Scientist: The starting design is a nanobody against a CBS domain-containing protein from Gammaproteobacteria, with both chains numbered sequentially.

Target: MHVADIMTTRLATIAMDDRLETIKEIFDQAPFRHLLVVEEGELVGVLTDTDLFQALSPYLGSQTEQLRDVQTLHKRAHQVMTRHPITVSPRMSLQAAASLMLDKGVSCLPVLDNGELVGIVTWKDLLRACINQGCFQG

Starting nanobody: EVQLVESGGGLVQTGDSLRLSCAASGSSSEFDSMAWFRQAPGKQRELVARVFFFGTTSYADFAKVRFTISRDTAKQTVYLQMSSLRPEDTAVYYCAVFIGADQYWGQGTQVTVSS

The two are predicted to dock like this:
Amino acid sequence: MHVADIMTTRLATIAMDDRLETIKEIFDQAPFRHLLVVEEGELVGVLTDTDLFQALSPYLGSQTEQLRDVQTLHKRAHQVMTRHPITVSPRMSLQAAASLMLDKGVSCLPVLDNGELVGIVTWKDLLRACINQGCFQG
Amino acid sequence: EVQLVESGGGLVQTGDSLRLSCAASGSSSEFDSMAWFRQAPGKQRELVARVFFFGTTSYADFAKVRFTISRDTAKQTVYLQMSSLRPEDTAVYYCAVFIGADQYWGQGTQVTVSS
């Protein structure tokens, strides 16, 4: 099996200038934990819910909230995203993709085919495929 | 060959409402997201609202209370309901649709709000 066989092809993308406030709204409602940052037809970064939480003030919505805490919502995607994300080909084997995630410490891999963004694969996708193929048996 | 046609713009007075429509044609694929942007004279183009294929919407601060984005998937059409319009809402409003990293833009529709 290859990355193309299990990758997600419906993509949630945002722009470099999107504010963290709008990104927080997306993560509050979405079932996934990553957004692909694109600019002028090109993948330029990946932004996860962890990136968001690390960039926002922990005092948002608390009794000690100050103006500087609220202003963390005004940061832009390009200020917090992972630049130059590690990407894979749709032809890469699932074993190689899983090894790459472990070796590089990343939870998702955008998929490029001849420079075109065509999908994304996550560690959960790989785990699900492994379970479906019986990798824990015997 | 995705083509976008915006409509519903015009001249209105402060406090009025307008509904913008954007009809998409020429695509065999469903869109990942659809959005409205605006550009006032001398300013940068800015996001107004967007709706993703999974139904989630996202709004710029100035739009959260007064504007509502919606879509009709069967007609490949996205709408922007604008209420309580103000002179600062005067801009060219652009429809955009997205498939992966590819973007398709309409020609824009002018909205002018007089005092």
């Amino acid at each position: 099996m290859h990355v193309a066989d299990i990758m997600t092809t419906r993509l949630a993308t945002i722009a470099m200038d999107d504010r963290l406030e709008t990104i927080k709204e997306i993560f509050d409602q979405a079932p996934f934990r990553h957004l692909l940052v694109v600019e002028e037809g090109e993948l330029v970064g990946v932004l996860t819910d962890t990136d968001l939480f690390q960039a926002l003030s922990p005092y948002l919505g608390s009794q000690t909230e100050q103006l500087r805490d609220v202003q963390t919502l005004h940061k832009r995607a390009h200020q917090v995203m992972t630049r130059h994300p590690i990407t894979v080909s749709p032809r890469m084997s699932l074993q190689a993709a899983a090894s790459l995630m472990l070796d590089k410490g990343v939870s998702c891999l955008p998929v490029l085919d001849n420079g075109e963004l065509v999908g994304i694969v996550t560690w959960k996708d790989l785990l699900r495929a492994c379970i479906n193929q019986g990798c824990f048996q015997g | 060959e995705v083509q976008l046609v915006e409509s519903g713009g015009g001249l209105v007075q402060t406090g009025d409402s307008l509904r913008l429509s954007c009809a998409a044609s020429g695509s065999s694929s469903e869109f990942d997201s659809m959005a409205w942007f605006r550009q006032a004279p001398g300013k940068q183009r800015e996001l107004v609202a967007r709706v993703f294929f999974f139904g989630t919407t996202s709004y710029a601060d100035f739009a959260k209370v007064r504007f509502t984005i919606s879509r009709d998937t069967a007609k490949q059409t996205v709408y922007l309901q604008m209420s309580s319009l103000r002179p600062e809402d005067t801009a060219v409003y652009y429809c955009a649709v997205f498939i992966g990293a590819d973007q398709y833009w309409g020609q824009g529709t002018q909205v002018t709000v007089s005092s």

How does it sit?

Colleague: Every structure and binding outcome here is computed, not measured. CDR1 gathers around target Arg10. CDR2 lays phenylalanines across the target's Arg10–Ala12 loop, Ile26 and Phe32, while CDR3 reaches target Val38, Gly41 and Leu117. Each trial alters the parent, the best design so far, and only an improvement replaces it.

Scientist: What is your estimate of how Arg50→Asn + Ser58→Gln in CDR2 affects binding?

Colleague: It weakens it greatly, by this estimate. Arg50 forms a salt bridge with target Asp18 and a hydrogen bond with Thr22, while Ser58 only grazes the target. Asparagine lacks arginine's charge and reach, which may matter, but the variant has no reliable pose to inspect.

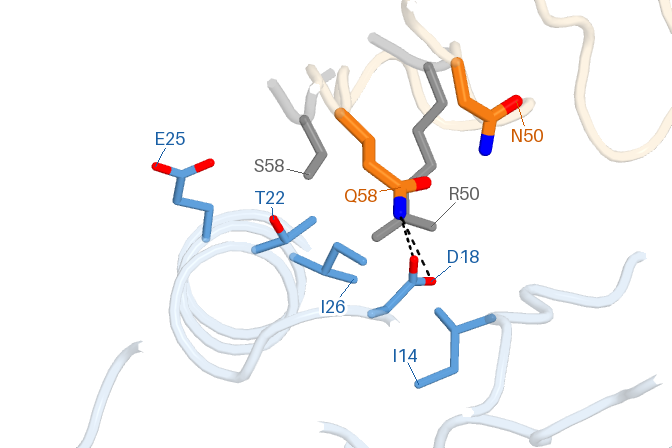
Arg50→Asn + Ser58→Gln near target Asp18, Thr22 and Ile26, with old side chains gray, new ones orange and target residues blue. In every panel, a dashed line is a polar contact in that particular model; a bond that most other predictions lack is treated as absent in the text.

Scientist: Does Phe31→Leu + Ala101→Leu improve or worsen binding?

Colleague: It is predicted to worsen it. In CDR1, Phe31 hydrogen-bonds through its backbone to target Arg10. In CDR3, Ala101 nestles against target Val38, Gly41 and Leu117, where leucine may be too bulky. The variant's placement is uncertain, so that remains a guess.

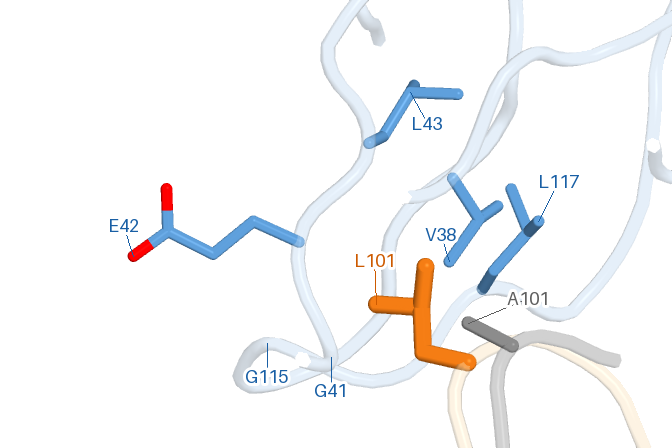
Ala101→Leu beside target Val38, Gly41 and Leu117.

Scientist: Does Asp32→Leu + Phe53→Asp hurt or help?

Colleague: It hurts badly, in the prediction. Binder Asp32 pairs with the charge of target Arg10, and both it and Phe53 lean on Arg10 and Leu11. No dependable pose emerges, but moving the acid and losing the ring plausibly spoils the fit to this loop.

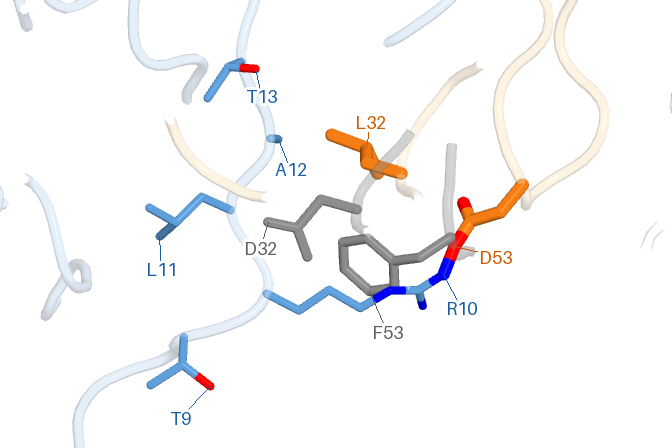
Asp32→Leu + Phe53→Asp beside target Arg10, Leu11 and Ala12.

Scientist: Does binding rise after Glu30→Asp + Ala101→Asp?

Colleague: No, predicted binding falls steeply. Binder Glu30 has a salt bridge to target Arg10, and aspartate has less reach. Asp101 would bring charge to the target's greasy Val38 and Leu117. Either could contribute, though the complex is too uncertain to tell.

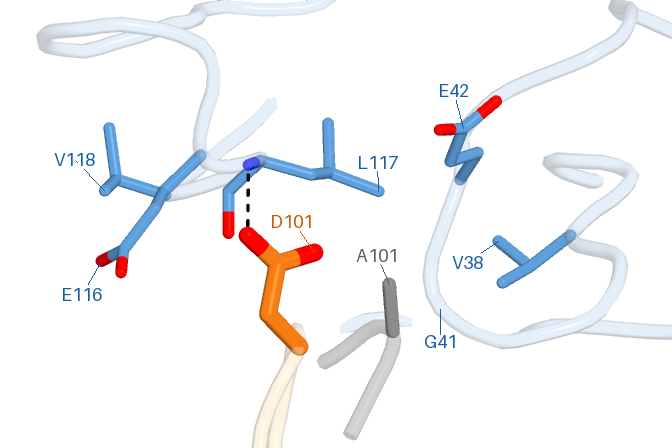
Ala101→Asp near target Val38, Glu42 and Leu117.

Scientist: What is your estimate for Asp32→Glu + Phe54→Glu?

Colleague: Much weaker binding, by this estimate, and no trustworthy pose. Binder position 32 keeps its charge but lengthens. Phe54 rests against target Ala12, Ala30 and Phe32, a nonpolar patch that probably suits glutamate poorly.

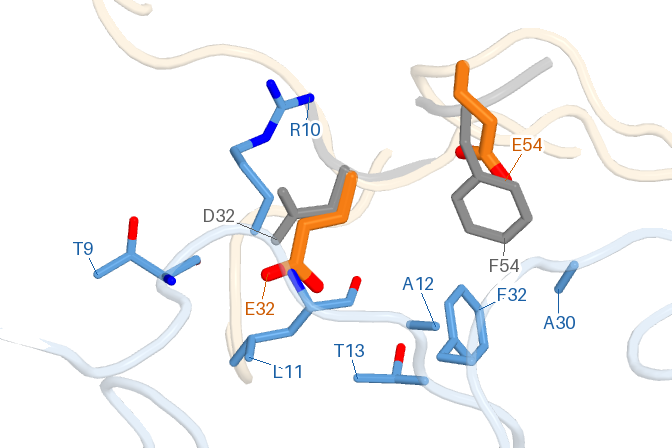
Asp32→Glu + Phe54→Glu, laid onto the parent's pose, near target Arg10, Ala12 and Phe32.

Scientist: Is Arg50→Phe + Phe53→Asn better or worse?

Colleague: Far worse, as modelled. Phenylalanine cannot reproduce Arg50's polar bonds to target Asp18 and Thr22, and asparagine offers less surface than Phe53 to target Arg10 and Leu11. Both explanations are inferences, since the variant cannot be placed with confidence.

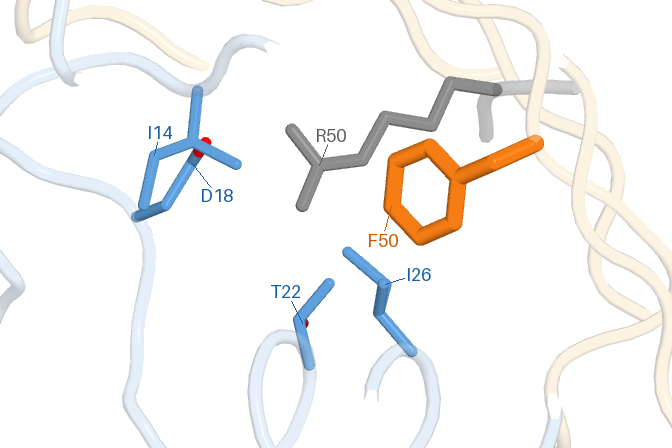
Arg50→Phe near target Ile14, Asp18 and Thr22.

Scientist: Does Phe53→Trp + Ser58→Asp hurt or help?

Colleague: It is predicted to help greatly, and becomes the parent. Trp53 keeps a ring against target Arg10 and adds a hydrogen bond to the Leu11 backbone, which phenylalanine's side chain cannot make. Asp58 hydrogen-bonds to target Thr22, which serine only brushed, despite lying near the like-charged target Asp18. Binder Phe52 also gains target Ile14. Either substitution could drive the gain.

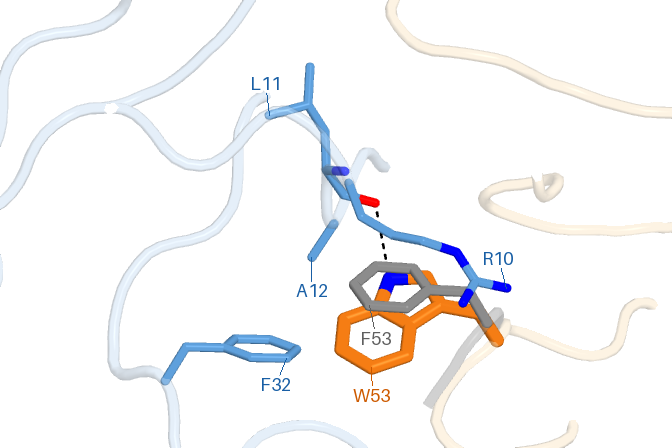
Phe53→Trp beside target Arg10, Leu11 and Phe32.

Scientist: Does binding rise after Phe31→Ile + Asp102→Asn?

Colleague: No, it is expected to fall, so the parent stays. Ile31 keeps the backbone bond to target Arg10, and Asn102 removes a like-charge pairing with target Glu116, so the direct contacts don't explain it. Binder Phe52 does lose target Ile14, perhaps through a subtle change in seating.

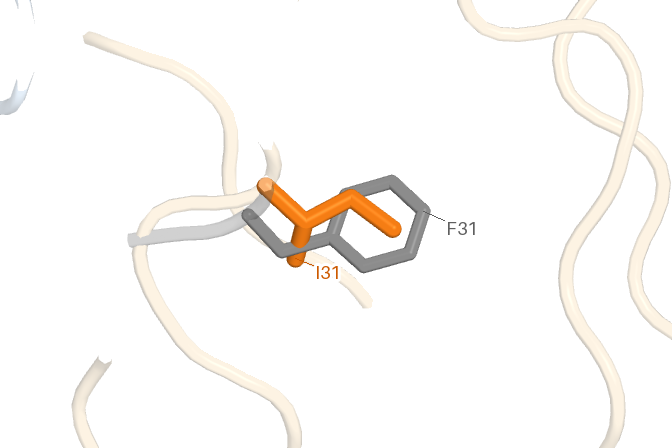
Phe31→Ile, with no target residue close enough to be drawn.

Scientist: How would you estimate the effect of Arg50→Leu + Phe54→Met?

Colleague: Binding weakens sharply, by this estimate. Leucine cannot make Arg50's salt bridge to target Asp18, and flexible methionine replaces a flat ring lying against target Ala12, Ile26 and Phe32. With no convincing pose, neither loss can be singled out.

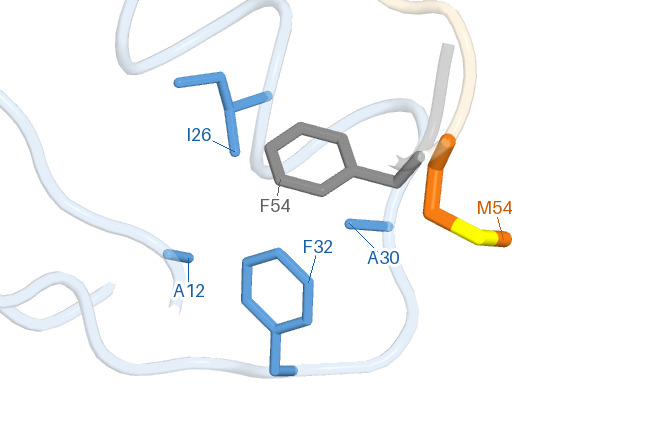
Phe54→Met, laid onto the parent's pose, near target Ala12, Ile26 and Phe32.

Scientist: Does Glu30→Asp + Phe54→Leu improve or worsen things?

Colleague: It worsens predicted binding considerably. Binder Asp30 hardly reaches target Arg10, losing the salt bridge, and Leu54 leaves the ring's patch for target Pro31. The pose shifts, and Trp53 loses its bond to target Leu11. Being hydrophobic may not be enough at binder position 54.

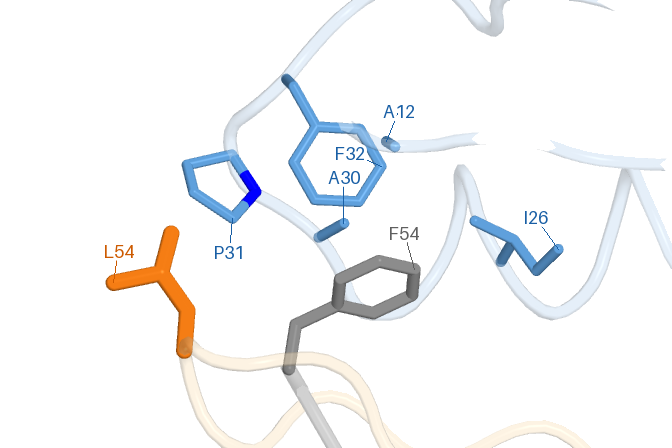
Phe54→Leu near target Ala12, Pro31 and Phe32.

Scientist: Does Phe54→Leu + Gly55→Pro hurt or help?

Colleague: It hurts a great deal, by the prediction. The nanobody sits differently, with Leu54 touching target Ala12 and Phe32 but not Ile26. Neither glycine nor proline at binder position 55 makes a lasting contact, though proline's rigidity could reshape CDR2.

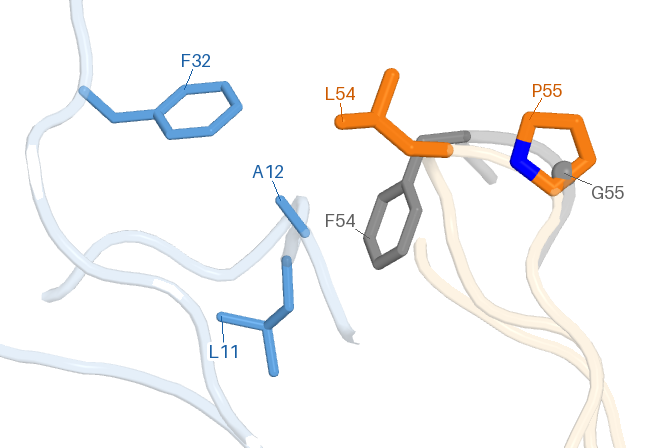
Phe54→Leu + Gly55→Pro, with the old binder laid onto the new pose, near target Leu11, Ala12 and Phe32.

Scientist: Does binding rise after Glu30→Pro + Thr56→Val?

Colleague: Yes, predicted binding rises, and this becomes the parent. Binder Pro30 still touches target Arg10, so that salt bridge is dispensable here. Val56 gives up threonine's hydrogen bond to target Gln29 but lies against Ile26 and Gln29. A nonpolar side chain may suit that helix face, or proline may steady CDR1. Like-charge pairings of binder Lys64 with target Arg19 and binder Arg71 with target Arg10 also disappear.

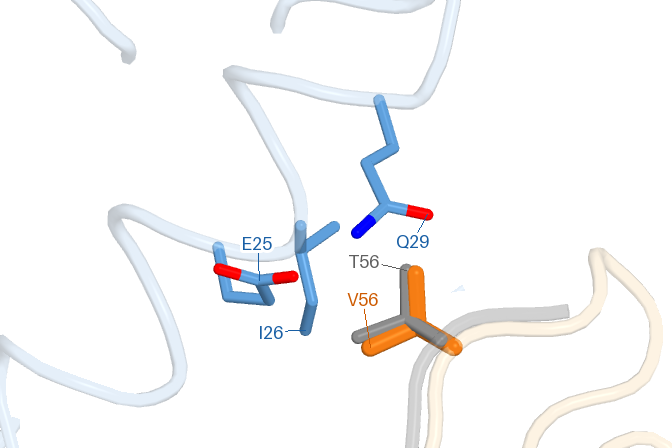
Thr56→Val beside target Glu25, Ile26 and Gln29.

Scientist: What is your estimate for Phe31→Ile + Gly100→Leu?

Colleague: Binding weakens, by this estimate, and the parent stays. Leu100 in CDR3 presses against target Leu11 and Val118, where glycine made only glancing contacts, and Ile31 keeps the backbone bond to target Arg10. Yet binder Phe52 again loses target Ile14. Both Ile31 variants share that loss, hinting that Phe31 supports the surrounding loops.

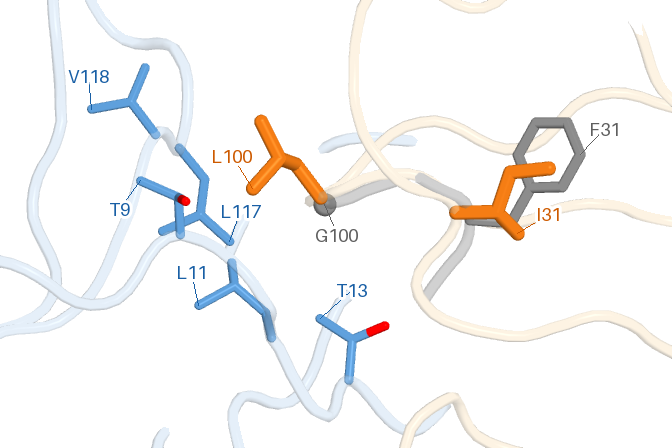
Phe31→Ile + Gly100→Leu near target Leu11, Thr13 and Val118.

Scientist: Is Asp32→Gly + Trp53→Leu better or worse?

Colleague: Far worse, as computed. Gly32 loses aspartate's salt bridge to target Arg10 and its bond to the Leu11 backbone. Leu53 touches target Ala12 instead of Arg10 and cannot make tryptophan's hydrogen bond. Binder Phe31 loses its bond to Arg10 too, suggesting a general loosening around this target loop.

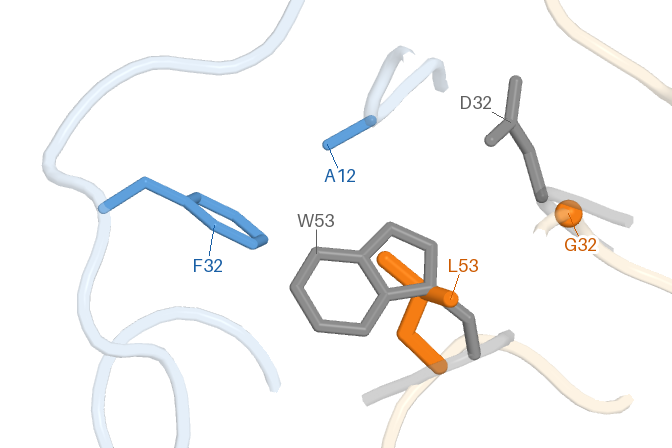
Asp32→Gly + Trp53→Leu, with the old binder laid onto the new pose, near target Ala12 and Phe32.

Scientist: Does Asp32→Asn + Asp102→Asn hurt or help?

Colleague: It helps, in the prediction, and is kept. Binder Asn32 trades target Arg10 and Leu11 for hydrogen bonds to the side chain and backbone of Thr13, plausibly because an amide can both donate and accept. Asn102 removes the like charge near target Glu116. Trp53 gains target Phe32, and Ala101 forms a backbone-to-backbone hydrogen bond with target Gly41. Asn102 also appeared in a losing pair, so its own contribution is unclear.

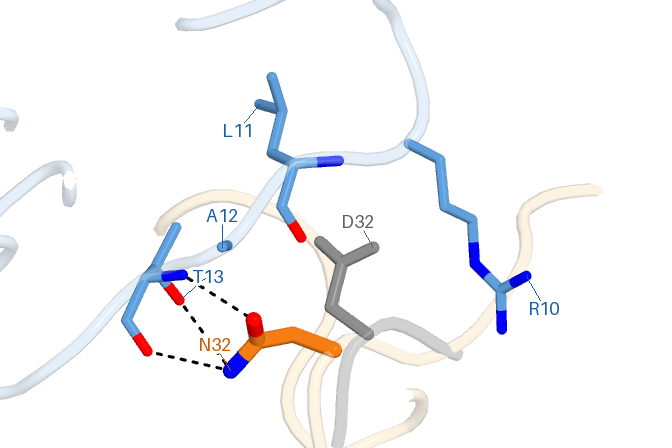
Asp32→Asn beside target Arg10, Leu11 and Thr13.

Scientist: Which design comes out best?

Colleague: This latest one, carrying Glu30→Pro + Asp32→Asn + Phe53→Trp + Thr56→Val + Ser58→Asp + Asp102→Asn. It has a confidently modelled interface and is predicted to bind far better than the start.

Final nanobody: EVQLVESGGGLVQTGDSLRLSCAASGSSSPFNSMAWFRQAPGKQRELVARVFWFGVTDYADFAKVRFTISRDTAKQTVYLQMSSLRPEDTAVYYCAVFIGANQYWGQGTQVTVSS

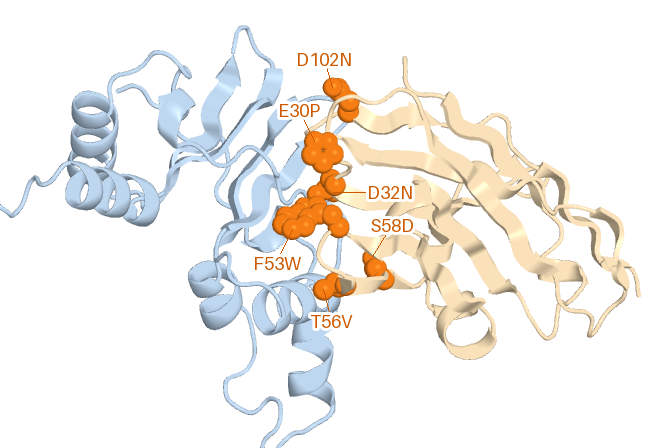
The final complex, with the target pale blue, the binder pale orange and side chains that differ from the start as orange spheres.

Scientist: So what does this target want from a binder?

Colleague: The predictions favor an aromatic CDR2: Phe52 against target Ile14 and Ile26, Trp53 against target Arg10 and bonded to the Leu11 backbone, and Phe54 over target Ala12, Ile26 and Phe32, with nonpolar Val56 on the helix. Around that core they favor well-placed polar partners: Arg50 for target Asp18, Asp58 for target Thr22 and Asn32 for target Thr13. Target Arg10 needs no salt bridge, as Pro30 and the Phe31 backbone also engage it. In CDR3, small Ala101 fits beside target Gly41, with neutral Asn102 next to it.

The predictions argue against replacing the binder's Arg50 or Phe31, losing the rings at its positions 53 and 54, or adding bulk at 100 or bulk or charge at 101. Because every substitution came paired with another, each of these preferences remains an inference.